# Substitutions in a minibinder against a bacterial GAF domain-containing protein

The starting design is a 76-residue helical minibinder that rests its first and third helices against a bacterial GAF domain-containing protein.

Target sequence: MFTAQDDLKLALRGLLDQEYDVTANSANFGSLLYHSLPDLNWVGFYWLQDNELVLGAFQGKPACVRIPLGRGVCGTAAATQEPQIVADVHAFPGHIACDADSRSELVLPVIVNNSLLGVLDLDSPIANRFDSQTVTLVSDLLSIWCAHQYANI

Starting design: QVDMREARRHAARRIAQARRETLPGDLRHLERIYNEFERAARSGDNKRARLLFGDLVVDSSQALRRGRAYRARLQQ

Here is the predicted structure of the unmutated complex.
């Protein structure tokens, strides 16, 4: 039995095929996640520039443009270079509330050849939305994305 | 590099599931996408086929959830 995860991975590979523009590829990846996974109110990238994260391609309501390292869930993911899985953002110390409707958040650092490039951020209006199956799926998709996008680095 | 034979197998399994499990309006929409995907794939228009496969995955995932929610409400 193939899974919905296999379909998403195949769809992502199809969208990336023969394309290497980081803006286009991050926009399409965010759109695929936003429209295919239930109960998300924001999906997007922040890219590391100097010592802060700067808003990249996203789906959802307008967001914070710049996030200092160590601040909020995204800044913490960047500073620690570890995934941040937040069951309730209202309980997260130093949360930066870019959207009042967000209740849970998943942030994955984008790391290529041991270098932090940015973060991928997913928000949900439902508490505890990012269970281990979802975290694994998004992590696998990000790995596919990075392998394609940065194949020649 | 997407194997179009693999994409066609996955699309066929998805539409079969949708025929069993989605609401009629959703199914009509999904059938249109599936037919366009098959035409593009058979004609070698692989770029269009890849986009249509993505549409099928997204829209069928949402339709299957709606179908499950509807059936769950009937049990109340």
């Amino acid at each position: 039995m193939f899974t919905a995860q296999d379909d998403l991975k195949l769809a992502l590979r199809g969208l990336l095929d023969q394309e290497y523009d980081v803006t286009a590829n991050s926009a399409n990846f965010g759109s695929l996640l936003y429209h295919s996974l239930p109960d998300l109110n924001w999906v997007g990238f922040y890219w590391l520039q100097d010592n802060e994260l700067v808003l990249g391609a996203f789906q959802g309501k307008p967001a914070c443009v710049r996030i200092p390292l160590g601040r909020g869930v995204c800044g913490t993911a960047a500073a620690t270079q570890e995934p941040q899985i937040v069951a309730d953002v209202h309980a997260f110390p130093g949360h930066i509330a870019c959207d009042a409707d967000s209740r849970s958040e998943l942030v994955l650092p984008v790391i290529v050849n041991n270098s932090l490039l940015g973060v991928l951020d997913l928000d949900s209006p439902i508490a505890n939305r990012f269970d281990s199956q979802t975290v694994t799926l998004v992590s696998d998709l990000l790995s596919i994305w990075c392998a394609h996008q940065y194949a020649n680095i | 590099q997407v194997d179009m034979r693999e994409a066609r197998r996955h699309a066929a399994r998805r539409i079969a599931q949708a025929r069993r499990e989605t609401l009629p309006g959703d199914l009509r929409h999904l059938e249109r996408i599936y037919n366009e995907f098959e035409r593009a794939a058979r004609s070698g228009d692989n770029k269009r086929a890849r986009l249509l496969f993505g549409d099928l995955v997204v829209d069928s995932s949402q339709a299957l959830r709606r179908g499950r929610a509807y059936r769950a409400r009937l049990q109340q």

All structures, and the effect of every substitution on binding, are computed predictions rather than measurements.

Binder V2, in a loop, and E6, H10, R13 and R14, on helix 1, cover target F2, D7, L10, R13 and G14. On binder helix 3, R50, F53 and V57 follow the target from D17 back to D7, while V58, Q62 and R65 reach a second patch at target H35, S36 and P38.

## 1. V57->D

By the model's reckoning, the V57->D variant is a far weaker binder than the starting design. The valine on helix 3 lies against target D7 and L8, and with aspartate the binder cannot be placed reliably. A carboxylate here would probably be repelled by target D7 and poorly solvated beside the leucine. Valine stays.

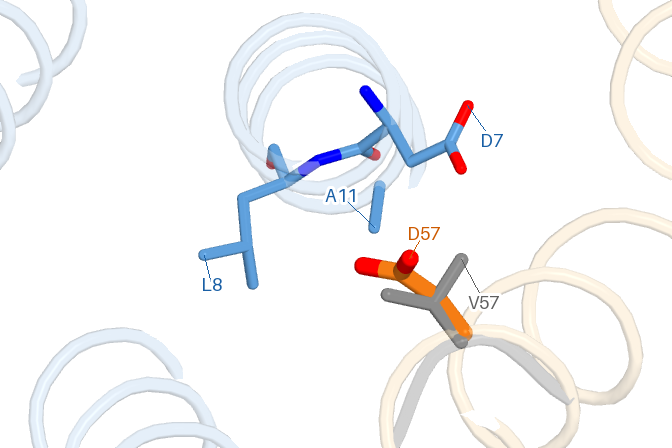
V57->D laid onto the earlier design's pose, with the old side chain gray, the new one orange and target D7, L8 and A11 blue. These views use one predicted model apiece and draw its polar contacts as dashes; only those that persist from model to model count as bonds in the text.

## 2. F53->N

F53->N is a predicted loss for binding. The phenylalanine, a turn earlier on helix 3, covers target L10 and A11, whereas the variant has no dependable placement. A small polar amide is presumably a poor replacement for an aromatic ring on this nonpolar surface. The starting design remains the running best.

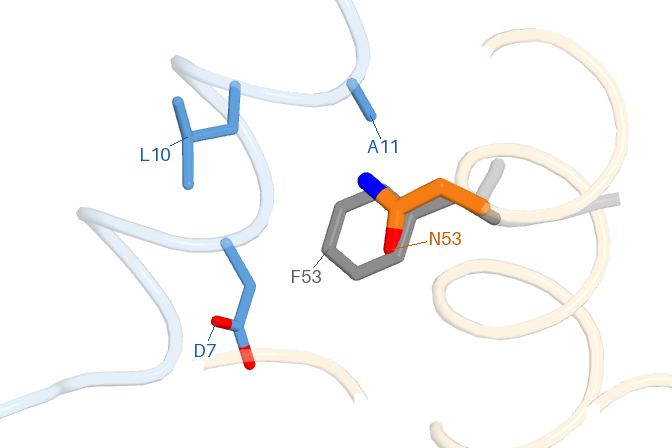
F53->N beside target D7, L10 and A11.

## 3. R13->S

For R13->S, the computed verdict is a gain. Arginine and serine at this helix 1 position both touch target F2, so the contacts do not explain the difference. A short, neutral side chain may sit more easily beside the aromatic ring than a long, charged one. S13 is carried forward.

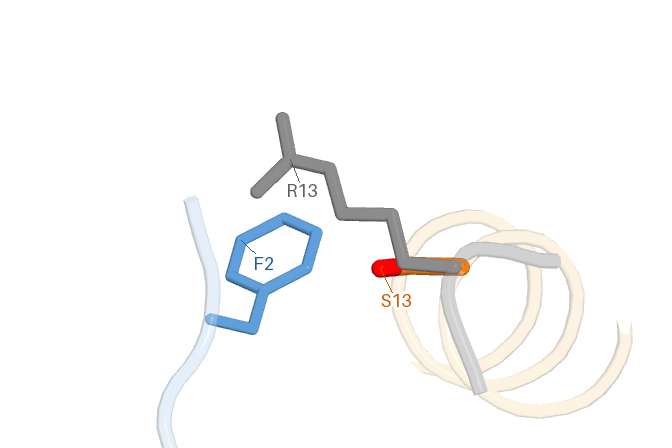
Binder R13->S beside target F2.

## 4. R9->K

Introducing R9->K gives essentially no shift in predicted binding. Lysine on helix 1 meets target F2 just as arginine does. Both offer an aliphatic stem with a positive tip, which may make them interchangeable here. The running best keeps R9.

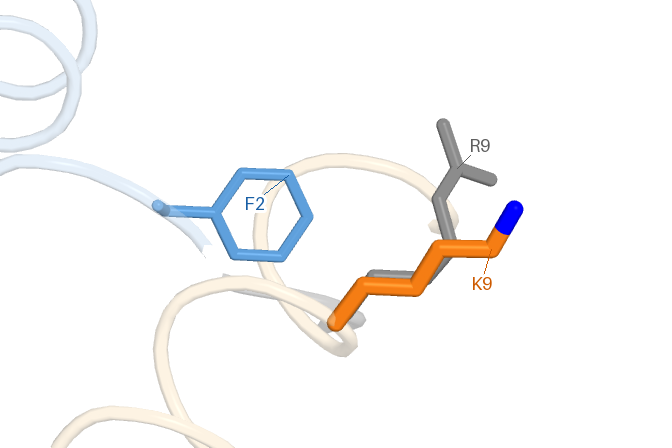
R9->K next to target F2.

## 5. V57->A

Carrying V57->A, the binder is expected to attach less firmly. In the running best, valine touches target D7, L8 and A11, but alanine reaches only D7. Elsewhere, binder F53 gains packing against target D7 while binder R14 loses it. Alanine seems too short to fill the nonpolar space by target L8 and A11, and it is not kept.

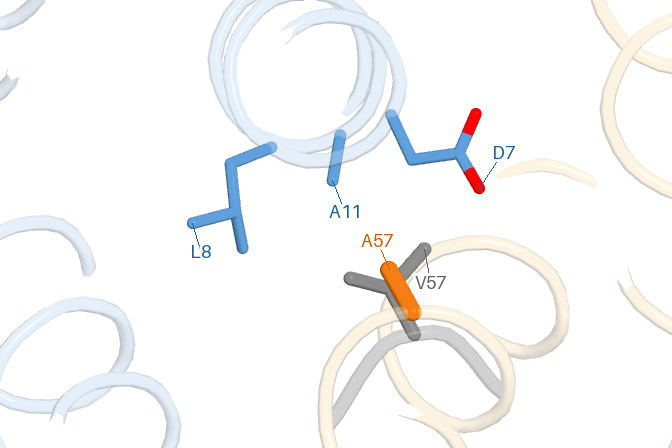
V57->A with target D7, L8 and A11.

## 6. H10->L

With H10->L, the modelled affinity falls sharply. The histidine on helix 1 lies against target F2, D6 and L10 and hydrogen-bonds to target D7. The variant's placement is too uncertain to assign contacts. A leucine side chain cannot form that hydrogen bond and lacks the flat ring, and either difference could contribute. H10 is retained.

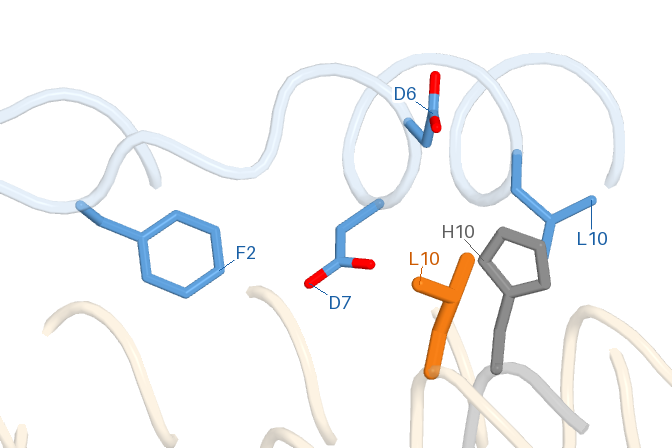
Binder H10->L among target F2, D6, D7 and L10.

## 7. R50->N

The model makes the R50->N variant a far stronger binder than the running best. Arginine on helix 3 touches target G14 and forms a salt bridge with D17 in a target loop. Asparagine keeps only the contact with G14, which binder V2 no longer touches.

These contacts alone do not explain the gain. An exposed salt bridge is often worth little, and a compact amide may better suit the backbone that a glycine leaves accessible. N50 joins S13 in the running best.

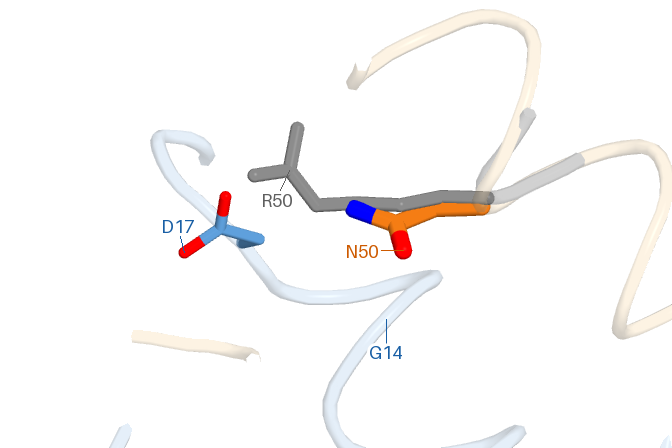
R50->N near target G14 and D17.

## 8. N50->S

N50->S is a computed loss for binding. Serine still touches target G14, and binder V2 regains its contact with that residue. The shorter hydroxyl side chain may match the backbone there less well than the amide, although the contacts leave this open. N50 stays.

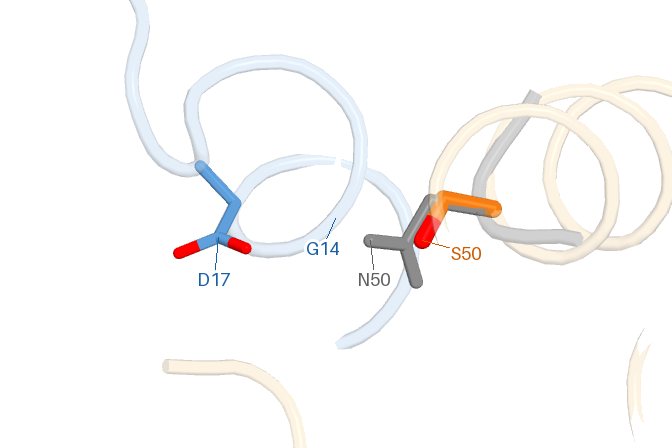
N50->S near target G14 and D17.

## 9. N50->G

The predicted verdict on N50->G is a large loss. Without a side chain, the position gives up target G14 and finds no other lasting partner. Glycine may also loosen helix 3. Together with the serine variant, this suggests that asparagine contributes something beyond the removal of arginine, and it is again retained.

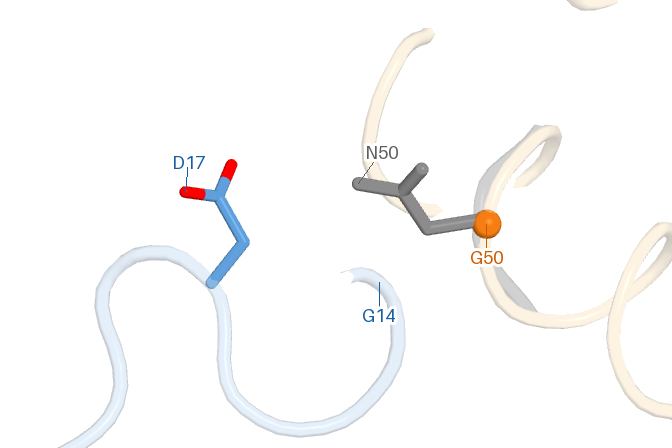
N50->G with target G14 and D17.

## 10. R65->V

Introducing R65->V brings a decline in modelled binding. Arginine extends from helix 3 to hydrogen-bond with the backbone of target S36 and lean on target P38. Valine makes no consistent contact, probably because it is short and its side chain has no hydrogen-bond donor. The running best is unchanged.

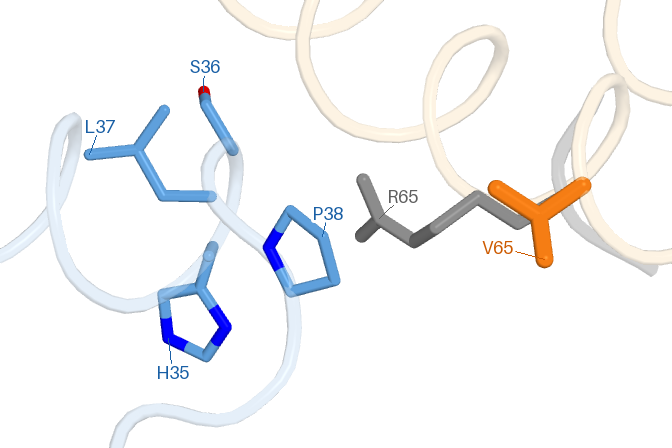
R65->V beside target H35, S36, L37 and P38.

## 11. V57->M

Carrying V57->M, the binder is predicted to hold the target much less firmly. Methionine keeps the contact with target D7 but loses those with L8 and A11. Hydrophobicity alone appears insufficient, as the longer, flexible chain may not fit where compact, branched valine does. V57 remains.

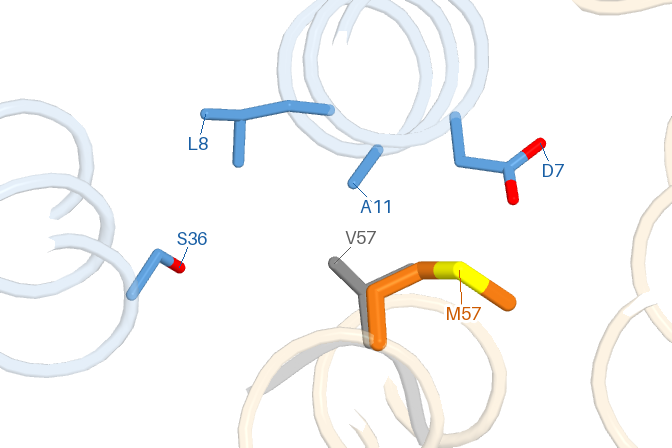
V57->M among target D7, L8, A11 and S36.

## 12. G54->A

With G54->A, the predicted affinity rises. Glycine on helix 3 only grazes target A11, whereas alanine rests against target L15. The added methyl group plausibly fills a small nonpolar gap, and alanine's greater helix propensity may help too. A54 is carried forward with S13 and N50.

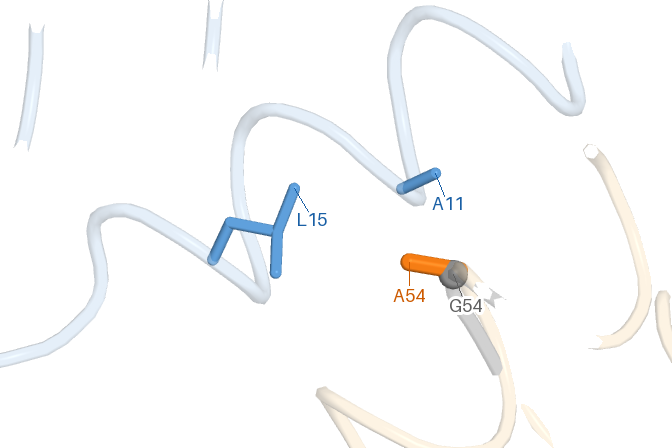
G54->A beside target A11 and L15.

## 13. S61->L

In the model's estimate, the S61->L variant binds more strongly than the running best. Serine on helix 3 scarcely reaches target S36, while leucine settles against target L8. Binder V57 loses its contact with target A11, a cost that the new pairing of leucines apparently outweighs. L61 enters the running best.

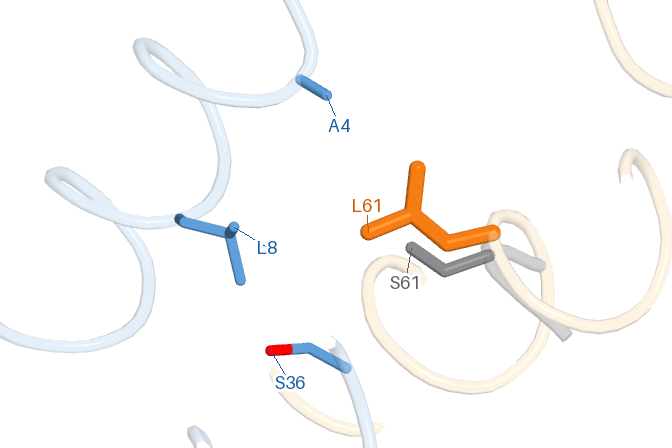
S61->L with target A4, L8 and S36.

## 14. R9->E

R9->E is predicted to be roughly binding-neutral. Glutamate touches target F2, as arginine and lysine do. Since reversing the charge matters so little, the contact probably depends on the aliphatic stem these side chains share. R9 is left in place.

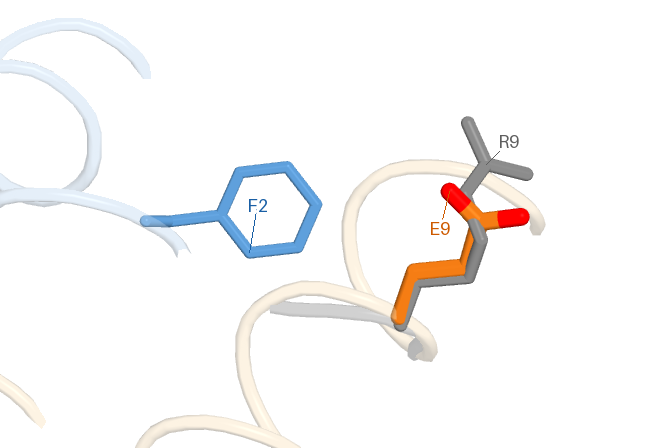
R9->E next to target F2.

## 15. F53->E

For F53->E, the modelled verdict is a heavy loss. Phenylalanine in the running best spans target D7, L10 and A11, while glutamate merely brushes L10. Binder V2 and E6 also lose target L10, and binder R9 loses target F2. New packing of binder H10 on target D7 and of binder V57 on target A11 does not compensate. The likely cause is the loss of the ring, perhaps compounded by a negative charge near target D7. F53 is kept.

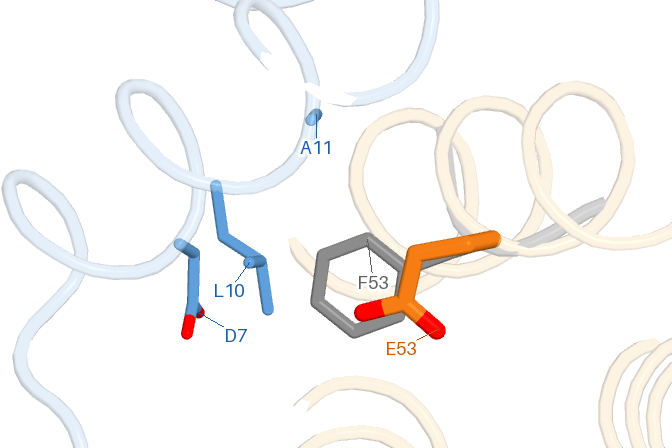
F53->E beside target D7, L10 and A11.

## 16. V57->K

Introducing V57->K produces a steep decline in predicted binding. Valine sits against target D7 and L8, and the lysine variant yields no trustworthy bound arrangement. Although lysine could in principle pair with that aspartate, the variants at this position together suggest a need for a nonpolar group of valine's size and shape. The substitution is not adopted.

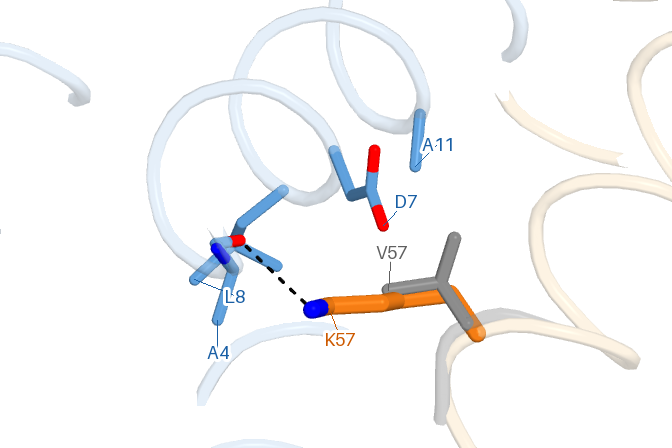
V57->K among target A4, D7, L8 and A11.

## The final design

The best design overall carries R13->S/R50->N/G54->A/S61->L. It is predicted to bind far better than the start, and its interface is modelled with confidence. In this complex, binder N50 also hydrogen-bonds to the backbone of target G14, which may explain the preference for asparagine.

Final sequence: QVDMREARRHAASRIAQARRETLPGDLRHLERIYNEFERAARSGDNKRANLLFADLVVDSLQALRRGRAYRARLQQ

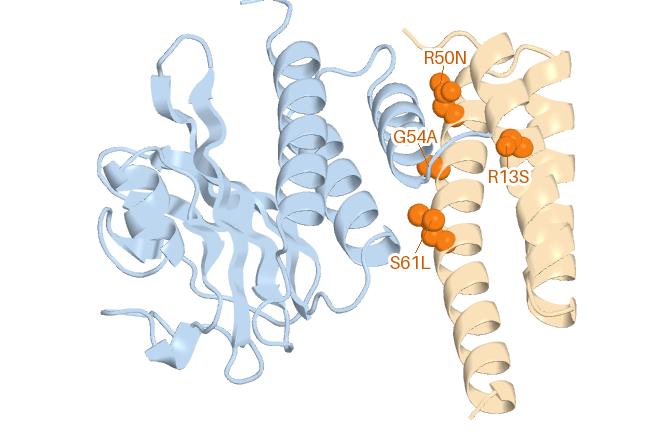
The whole final complex, with the target pale blue, the binder pale orange and the side chains that differ from the start as orange spheres.

## What this target wants from a binder

The predictions favor a closely fitted nonpolar face on binder helix 3, set against target L8, L10, A11 and L15. It consists of an aromatic ring at position 53, alanine at 54, valine at 57 and leucine at 61.

Around this face they favor hydrogen bonds, from binder H10 to target D7, from binder N50 to the backbone of target G14, and from binder R65 to the backbone of target S36. Beside target F2, serine is preferred to arginine at binder position 13, while position 9 accepts either charge. Binder V2, E6, R14, V58 and Q62 also contact the target, but their preferences are untested.

The predictions disfavor charged, smaller or longer side chains at binder position 57, polar ones at 53, and aliphatic replacements for H10 or R65. At position 50, glycine, serine and arginine all fall short of asparagine, even though arginine offers a salt bridge.